Engineer: Which surface of the target does this antibody Fv cover?

Analyst: A mostly helical face of an MPN domain-containing protein from unclassified Theionarchaea. The structures and outcomes here all come from modelling, without experimental testing.

Engineer: The target sequence is: MFLNQEQFRVILLDSKKRLIRTCIVSIGSLNAATVHPRDVYRPAITYGAASLILVHNHPSGDPTPSDQDILLAQQLYMCGSILDITVSDHAIIGTEGFVCLKEQELI

The starting binder is: VH: EVQLVESGGGLVQPGGSLRLSCAASGYTFDDYAIHWVRQAPGKGLEWIGGILVFVGKSIFSPKFKGRFTISADTSKNTAYLQMNSLRAEDTAVYYCARSLSIDIMDYWGQGTLVTVSS VL: DIQMTQSPSSLSASVGDRVTITCRASSSVKSILDHWYQQKPGKAPKLLIYSAKTLYSGVPSRFSGSRSGTDFTLTISSLQPEDFATYYCQQMDIHSLWLTFGQGTKVEIK

The two are predicted to dock like this:
Amino acid sequence: MFLNQEQFRVILLDSKKRLIRTCIVSIGSLNAATVHPRDVYRPAITYGAASLILVHNHPSGDPTPSDQDILLAQQLYMCGSILDITVSDHAIIGTEGFVCLKEQELI
Amino acid sequence: EVQLVESGGGLVQPGGSLRLSCAASGYTFDDYAIHWVRQAPGKGLEWIGGILVFVGKSIFSPKFKGRFTISADTSKNTAYLQMNSLRAEDTAVYYCARSLSIDIMDYWGQGTLVTVSS
Amino acid sequence: DIQMTQSPSSLSASVGDRVTITCRASSSVKSILDHWYQQKPGKAPKLLIYSAKTLYSGVPSRFSGSRSGTDFTLTISSLQPEDFATYYCQQMDIHSLWLTFGQGTKVEIK
């Protein structure tokens, strides 16, 4: 399956790392103006998430993070730390691979 | 036009308390963090703490946790710094700053002077 | 405690000089956000550079930033009269949430 637009999704996990739900947070160009921390963390609070995983795709097929992706990821990571809802990872999905920002030590 | 205006500074005796206000305008208050940063005369900048307004959660430098609290009132677009058990070394200009992200302070107020003296 | 060492603490320079200011984090943490501010006497700080190398809106192109590991550098390629000020680096450790300013670098007329 392929996506023609960027989608930002949140995977909500309970205290035992079991899936609670997956939420689509944004469709279209991703940046700080289109993905606000409240769009991630209000659902997380509502569903009682203990942790979460952030996921978005690049329609170009290149999973390399941009400066805007990195800034957004670090913003959401810090907000999670403030709320005690851990961001376990942030994955960027390309056509033939993915990049995990925790493995890149960017979060 | 984004503006931040600090108020509530003045002369206070050691052991006293003081509440500073940071009135914000020209932007959606709930969308940004607010930080408090102080500067003692002739010294550098010192971060006190900040508040993530949309959830009302604050973070602090370990130095200030317990004596100072930070809050916000979204109905008044105002953040507050409550300072307790003040000491002479708390004498400083106190700034509030809006954060472009959690930590990028893109707009600052002009500061309010707090003097702690007998 | 995490420390930031900003160097030099002061420097004297002439208009047109190339000026370099360095900020080094003492922590081994690899996820470090670094920002640069300018402050003139009696004024609030102003943001110059965020995320190590991105110029804030309205900042002249003579300012630039770079990063190598835990070392962050602010460069003024050709110093102008309005650039005589004190410069601060700021870092935030995204894991500990500790935000720290460097001690400042005063740039003075030679």
């Amino acid at each position: 399956m392929f996506l023609n637009q960027e989608q930002f999704r949140v995977i909500l996990l309970d205290s035992k790392k079991r899936l609670i739900r997956t939420c689509i947070v944004s469709i279209g160009s991703l940046n700080a103006a289109t993905v606000h921390p409240r769009d991630v963390y209000r659902p997380a609070i509502t569903y009682g998430a203990a942790s979460l995983i952030l996921v978005h795709n690049h329609p170009s097929g290149d999973p390399t993070p941009s400066d805007q992706d990195i800034l957004l990821a670090q913003q959401l990571y810090m907000c999670g730390s403030i709320l005690d809802i851990t961001v376990s990872d942030h994955a960027i999905i390309g056509t033939e691979g993915f990049v995990c920002l925790k493995e890149q030590e960017l979060i | 036009e984004v503006q931040l205006v600090e108020s509530g500074g003045g002369l206070v005796q050691p052991g006293g308390s003081l509440r500073l206000s940071c009135a914000a305008s020209g932007y959606t208050f709930d969308d940004y963090a607010i930080h408090w940063v102080r500067q003692a005369p002739g010294k550098g900048l010192e971060w006190i703490g900040g508040i993530l307004v949309f959830v009302g959660k604050s973070i602090f430098s370990p130095k200030f946790k317990g004596r100072f609290t930070i809050s916000a009132d979204t109905s008044k677009n105002t953040a507050y710094l409550q300072m307790n058990s003040l000491r002479a070394e708390d004498t400083a200009v106190y700034y509030c700053a809006r954060s472009l992200s959690i930590d990028i302070m893109d707009y600052w107020g002009q500061g309010t002077l707090v003097t702690v003296s007998s | 405690d995490i420390q930031m060492t900003q160097s030099p603490s002061s420097l004297s320079a002439s208009v047109g000089d190339r000026v370099t200011i360095t900020c080094r984090a003492s922590s081994s943490v690899k996820s470090i956000l670094d920002h640069w501010y300018q402050q003139k006497p009696g004024k609030a700080p102003k943001l110059l550079i965020y995320s190590a190398k991105t110029l804030y809106s309205g900042v002249p192109s003579r300012f630039s930033g770079s990063r190598s590991g835990t070392d962050f550098t602010l460069t003024i390629s050709s110093l102008q009269p309005e650039d005589f000020a004190t410069y601060y680096c700021q870092q935030m450790d995204i894991h500990s949430l500790w935000l720290t300013f460097g001690q400042g670098t005063k740039v003075e007329i030679k």

Numbering runs sequentially along each chain. HC and LC mark the binder's heavy and light chains, and unprefixed residues are the target's.

HC I102 touches Q75 and M78, with a backbone hydrogen bond to Q75, while LC H95 hydrogen-bonds to Y77. How would HC I102→E with LC H95→F change the interaction?

Analyst: It is predicted to weaken greatly. No reliable pose emerges, so contacts cannot explain why. Burying a charge near M78 may be costly, but either mutation could be responsible.

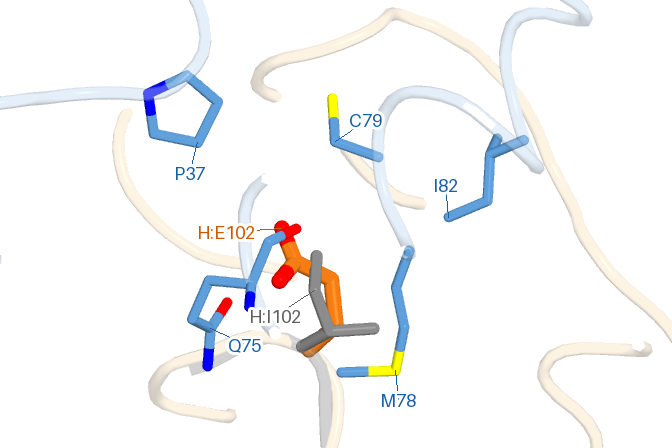
HC I102→E is overlaid on the starting pose near P37, Q75, M78, C79 and I82, with the old side chain gray, the new orange and target residues blue. Dashes in these pictures mark polar contacts in a single prediction; a bond that most other predictions lack is treated as absent in the text.

Engineer: HC D30 grazes R42, and LC L97 lies against M78, S81 and I82. What is the expected outcome of HC D30→L with LC L97→V?

Analyst: Probably diminished binding. HC L30 has no stable contact, and LC V97 reaches only I82. Reduced hydrophobic coverage or the missing charge near R42 could explain it.

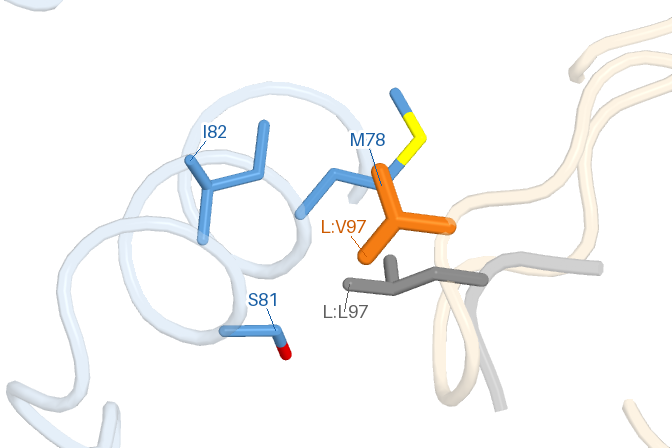
LC L97→V is shown with M78, S81 and I82.

Engineer: HC F54 contacts P37, R38 and C79, and HC I59 contacts I82. Could HC F54→Y with HC I59→Q give a tighter hold?

Analyst: No, the predicted hold is much looser. The tyrosine meets H36 and P37, while the glutamine stays on I82. Both add polarity around a largely hydrophobic patch, which may suit it poorly.

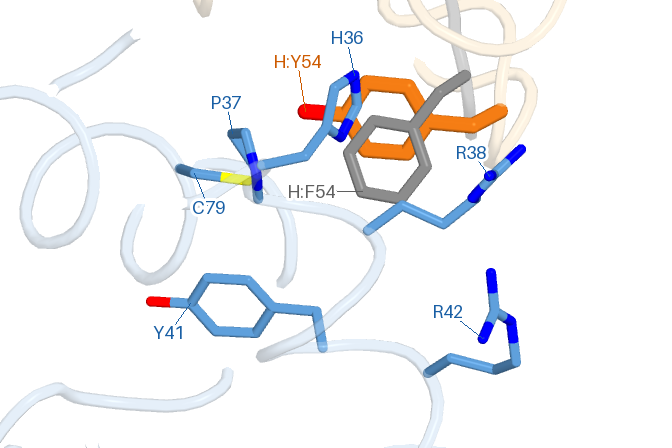
HC F54→Y is shown with H36, P37, R38 and C79.

Engineer: After HC F54→V alone, replacing that ring against P37, R38 and C79, how well does the binder bind?

Analyst: Less well than before, in the model. Valine makes no lasting contact, and HC I59 loses I82. The position seems to need phenylalanine's reach.

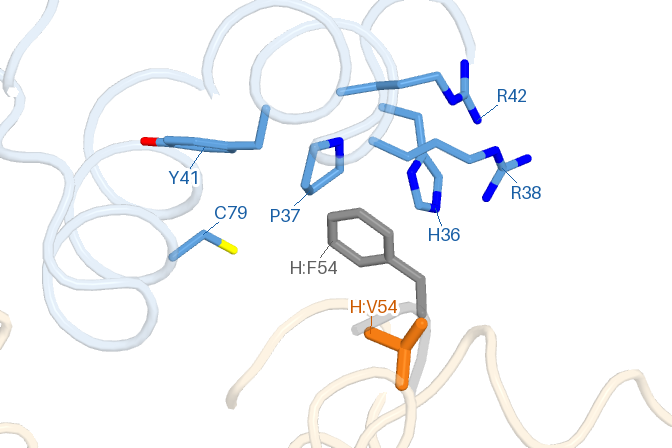
HC F54→V is shown with P37, R38, Y41 and C79.

Engineer: LC W98 has no consistent target contact. How would LC W98→V change the interaction?

Analyst: It is predicted to strengthen it, making this variant the current lead. Valine also stays off the target, but HC I104 now meets L71. Removing bulk may let neighboring loops settle differently.

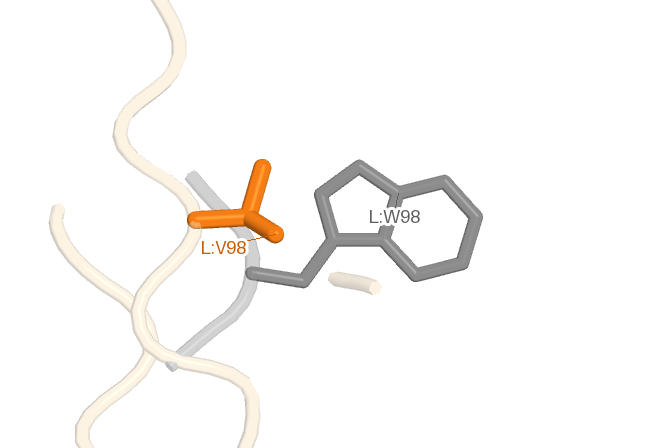
LC W98→V is shown with no target residue close enough to draw.

Engineer: HC I59 rests on I82. What outcome is expected from HC I59→G?

Analyst: Probably greatly diminished binding. Glycine loses that contact, although LC H95 gains a hydrogen bond to Y77. Uncovering I82 and loosening the backbone could both contribute.

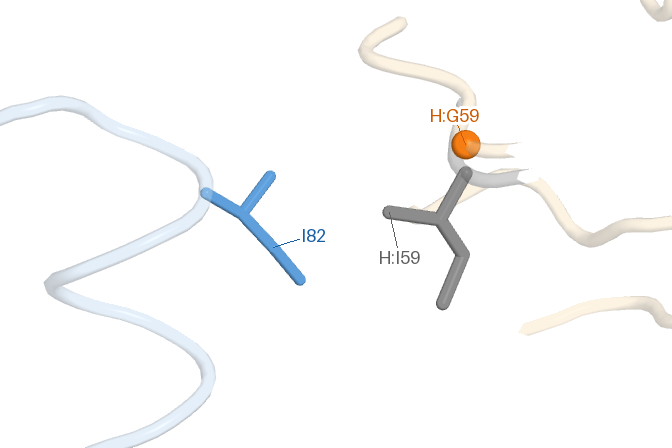
HC I59→G is shown with I82.

Engineer: In the current lead, LC K30 leans on L106. Could LC K30→Y tighten the hold?

Analyst: No, a looser hold is predicted. Tyrosine only brushes Q74 and L106, while HC F54 loses C79 and HC K57 loses I82. A flexible, positive side chain may better suit this edge near E105.

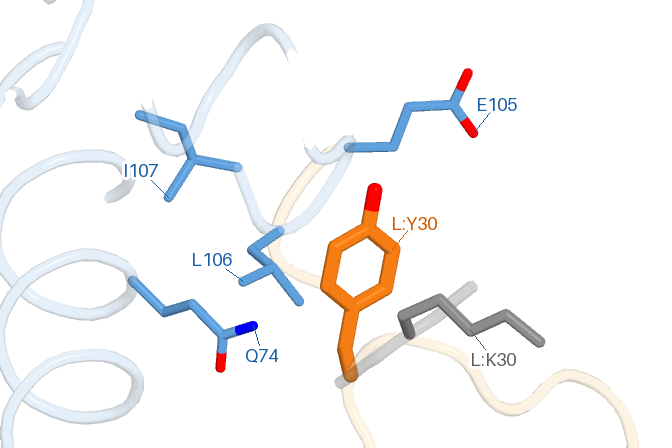
LC K30→Y is shown with Q74, E105, L106 and I107.

Engineer: HC S101 touches Q75 and hydrogen-bonds to it. After HC S101→G, how well does the binder bind?

Analyst: Better than before, by prediction, so this becomes the current lead. Glycine only skims P37 and Q75, but HC D30 gains a salt bridge to R38 and HC Y32 meets H36. The serine's bond appears dispensable, and the benefit may be indirect.

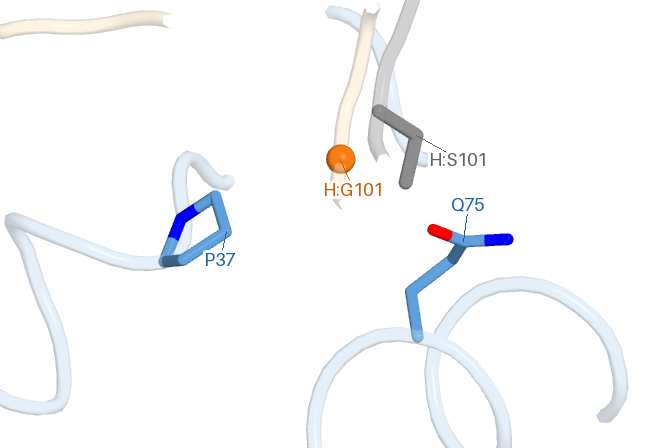
HC S101→G is shown with P37 and Q75.

Engineer: LC I32 contacts D67, I70 and L71, with a backbone hydrogen bond to Q74. How would LC I32→V change the interaction?

Analyst: The model suggests little change, so the current lead stays. Valine gives up D67 but keeps I70, L71 and the backbone bond, apparently preserving what matters.

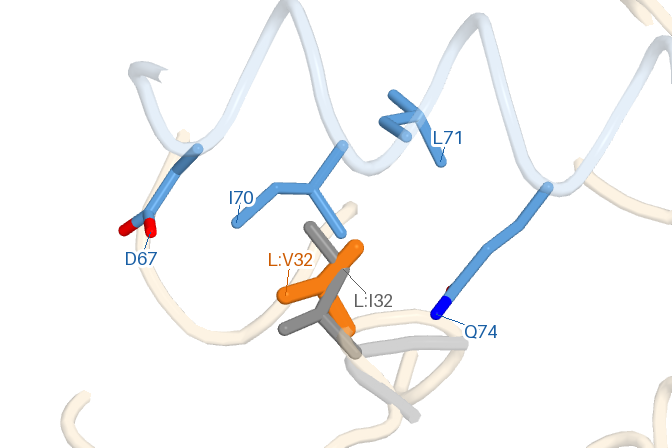
LC I32→V is shown with D67, I70, L71 and Q74.

Engineer: HC Y32 sits against H36, and LC L33 against Q74 and M78. What is the expected outcome of HC Y32→L with LC L33→D?

Analyst: Probably much weaker binding. Both new side chains hardly reach the target, and LC I32 loses its packing against D67, I70 and L71. A carboxylate may disturb this hydrophobic region, though its effect cannot be separated from losing the ring.

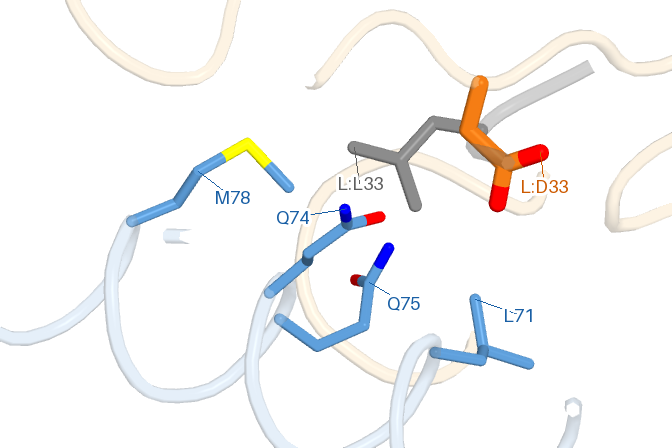
LC L33→D is shown with L71, Q74, Q75 and M78.

Engineer: HC D30 forms salt bridges with R38 and R42, and LC S51 touches L71. Could HC D30→N with LC S51→Y give a tighter hold?

Analyst: No, the computed hold is looser. Tyrosine spans A32, L71 and Q75, but asparagine makes only a backbone hydrogen bond to R42, and HC D31 switches its salt bridge from R38 to R42. The lost charge may outweigh the added packing, or the ring may shift the fit.

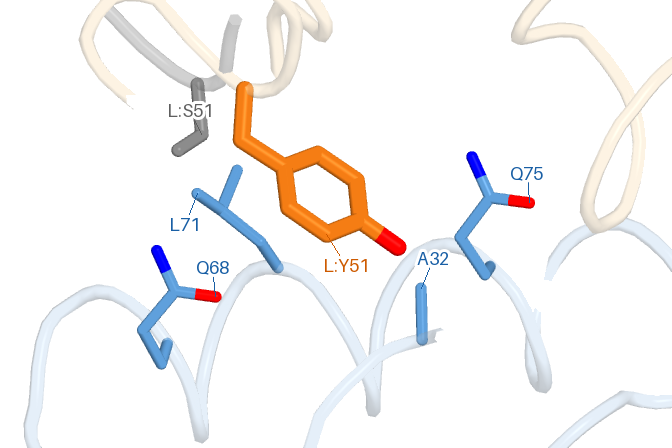
LC S51→Y is shown with A32, Q68, L71 and Q75.

Engineer: HC G101 lightly brushes P37 and Q75. After HC G101→F, how well does the binder bind?

Analyst: About as well as before, the model suggests, so glycine stays. The ring reaches A32, P37, L72 and Q75, but HC D30 loses its R38 bridge and HC Y32 loses H36. There is evidently room, though gains and losses may cancel.

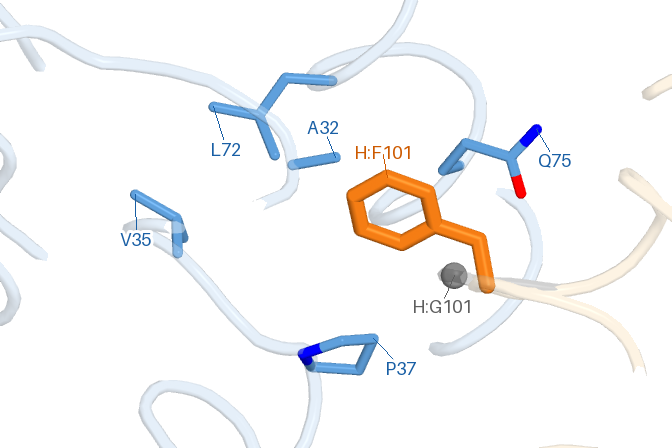
HC G101→F is shown with A32, P37, L72 and Q75.

Engineer: LC M92 lies against M78. How would LC M92→I change the interaction?

Analyst: It is predicted to stay similar, and the mutation is not kept. Isoleucine also covers M78, so either hydrophobic side chain seems adequate.

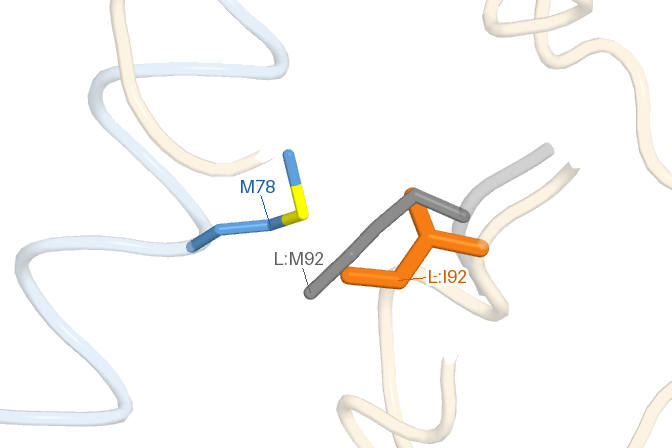
LC M92→I is shown with M78.

Engineer: HC D103 hydrogen-bonds to Q75, and LC L33 contacts Q74 and M78. What outcome is expected from HC D103→H with LC L33→A?

Analyst: Probably unchanged binding, leaving the current lead in place. Histidine just grazes Q75 and M78, and alanine grazes L71. This suggests the earlier LC L33→D variant suffers more from its charge or its partner mutation than from losing leucine.

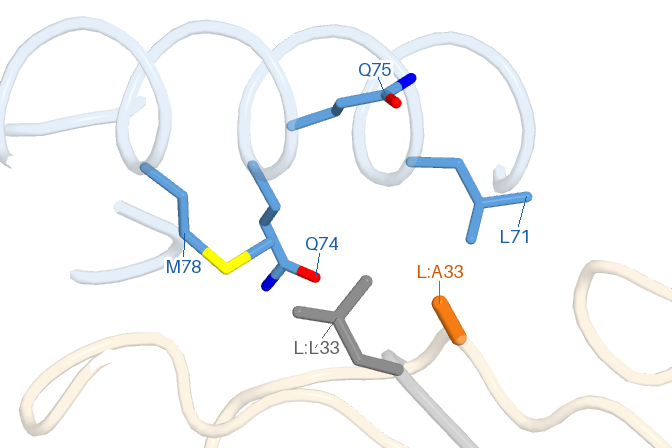
LC L33→A is shown with L71, Q74, Q75 and M78.

Engineer: HC D103 has that bond to Q75, while LC S31 scarcely reaches Q74. Could HC D103→S with LC S31→T tighten the hold?

Analyst: Yes, a tighter hold is predicted, and both are carried forward. Serine makes backbone and side-chain hydrogen bonds with Q75, and threonine rests on Q74, perhaps through its extra methyl group. Either could supply the gain.

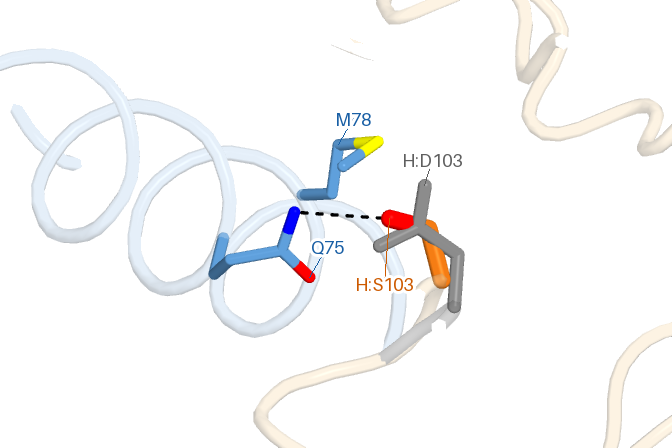
HC D103→S is shown with Q75 and M78.

Engineer: Which design is best overall?

Analyst: The one combining LC W98→V, HC S101→G, HC D103→S and LC S31→T, predicted to bind far better than the start. Its sequence is: VH: EVQLVESGGGLVQPGGSLRLSCAASGYTFDDYAIHWVRQAPGKGLEWIGGILVFVGKSIFSPKFKGRFTISADTSKNTAYLQMNSLRAEDTAVYYCARSLGISIMDYWGQGTLVTVSS VL: DIQMTQSPSSLSASVGDRVTITCRASSSVKTILDHWYQQKPGKAPKLLIYSAKTLYSGVPSRFSGSRSGTDFTLTISSLQPEDFATYYCQQMDIHSLVLTFGQGTKVEIK

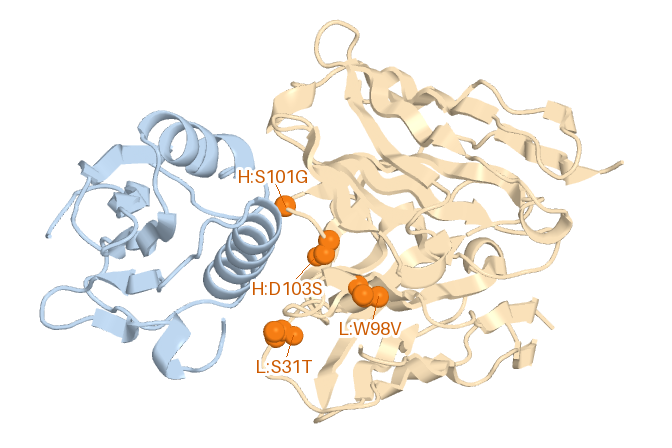
The final complex shows the target in pale blue, the binder in pale orange and the mutated side chains as orange spheres.

Engineer: What does this target want from a binder?

Analyst: The predictions favor hydrophobic cover across P37, M78 and I82. Single mutations support phenylalanine at HC 54 and isoleucine at HC 59, while paired ones suggest keeping HC I102 and LC L97. Around that core, they favor acidic HC D30 and HC D31 near R38, lysine at LC 30 near E105, and a branched hydrophobic residue at LC 32. Small polar HC S103 and LC T31 together suit Q75 and Q74, and HC G101 and LC V98 appear to help indirectly.

They argue against shortening the core side chains, putting charged or polar groups on the hydrophobic patch, and adding bulk at the expense of existing salt bridges.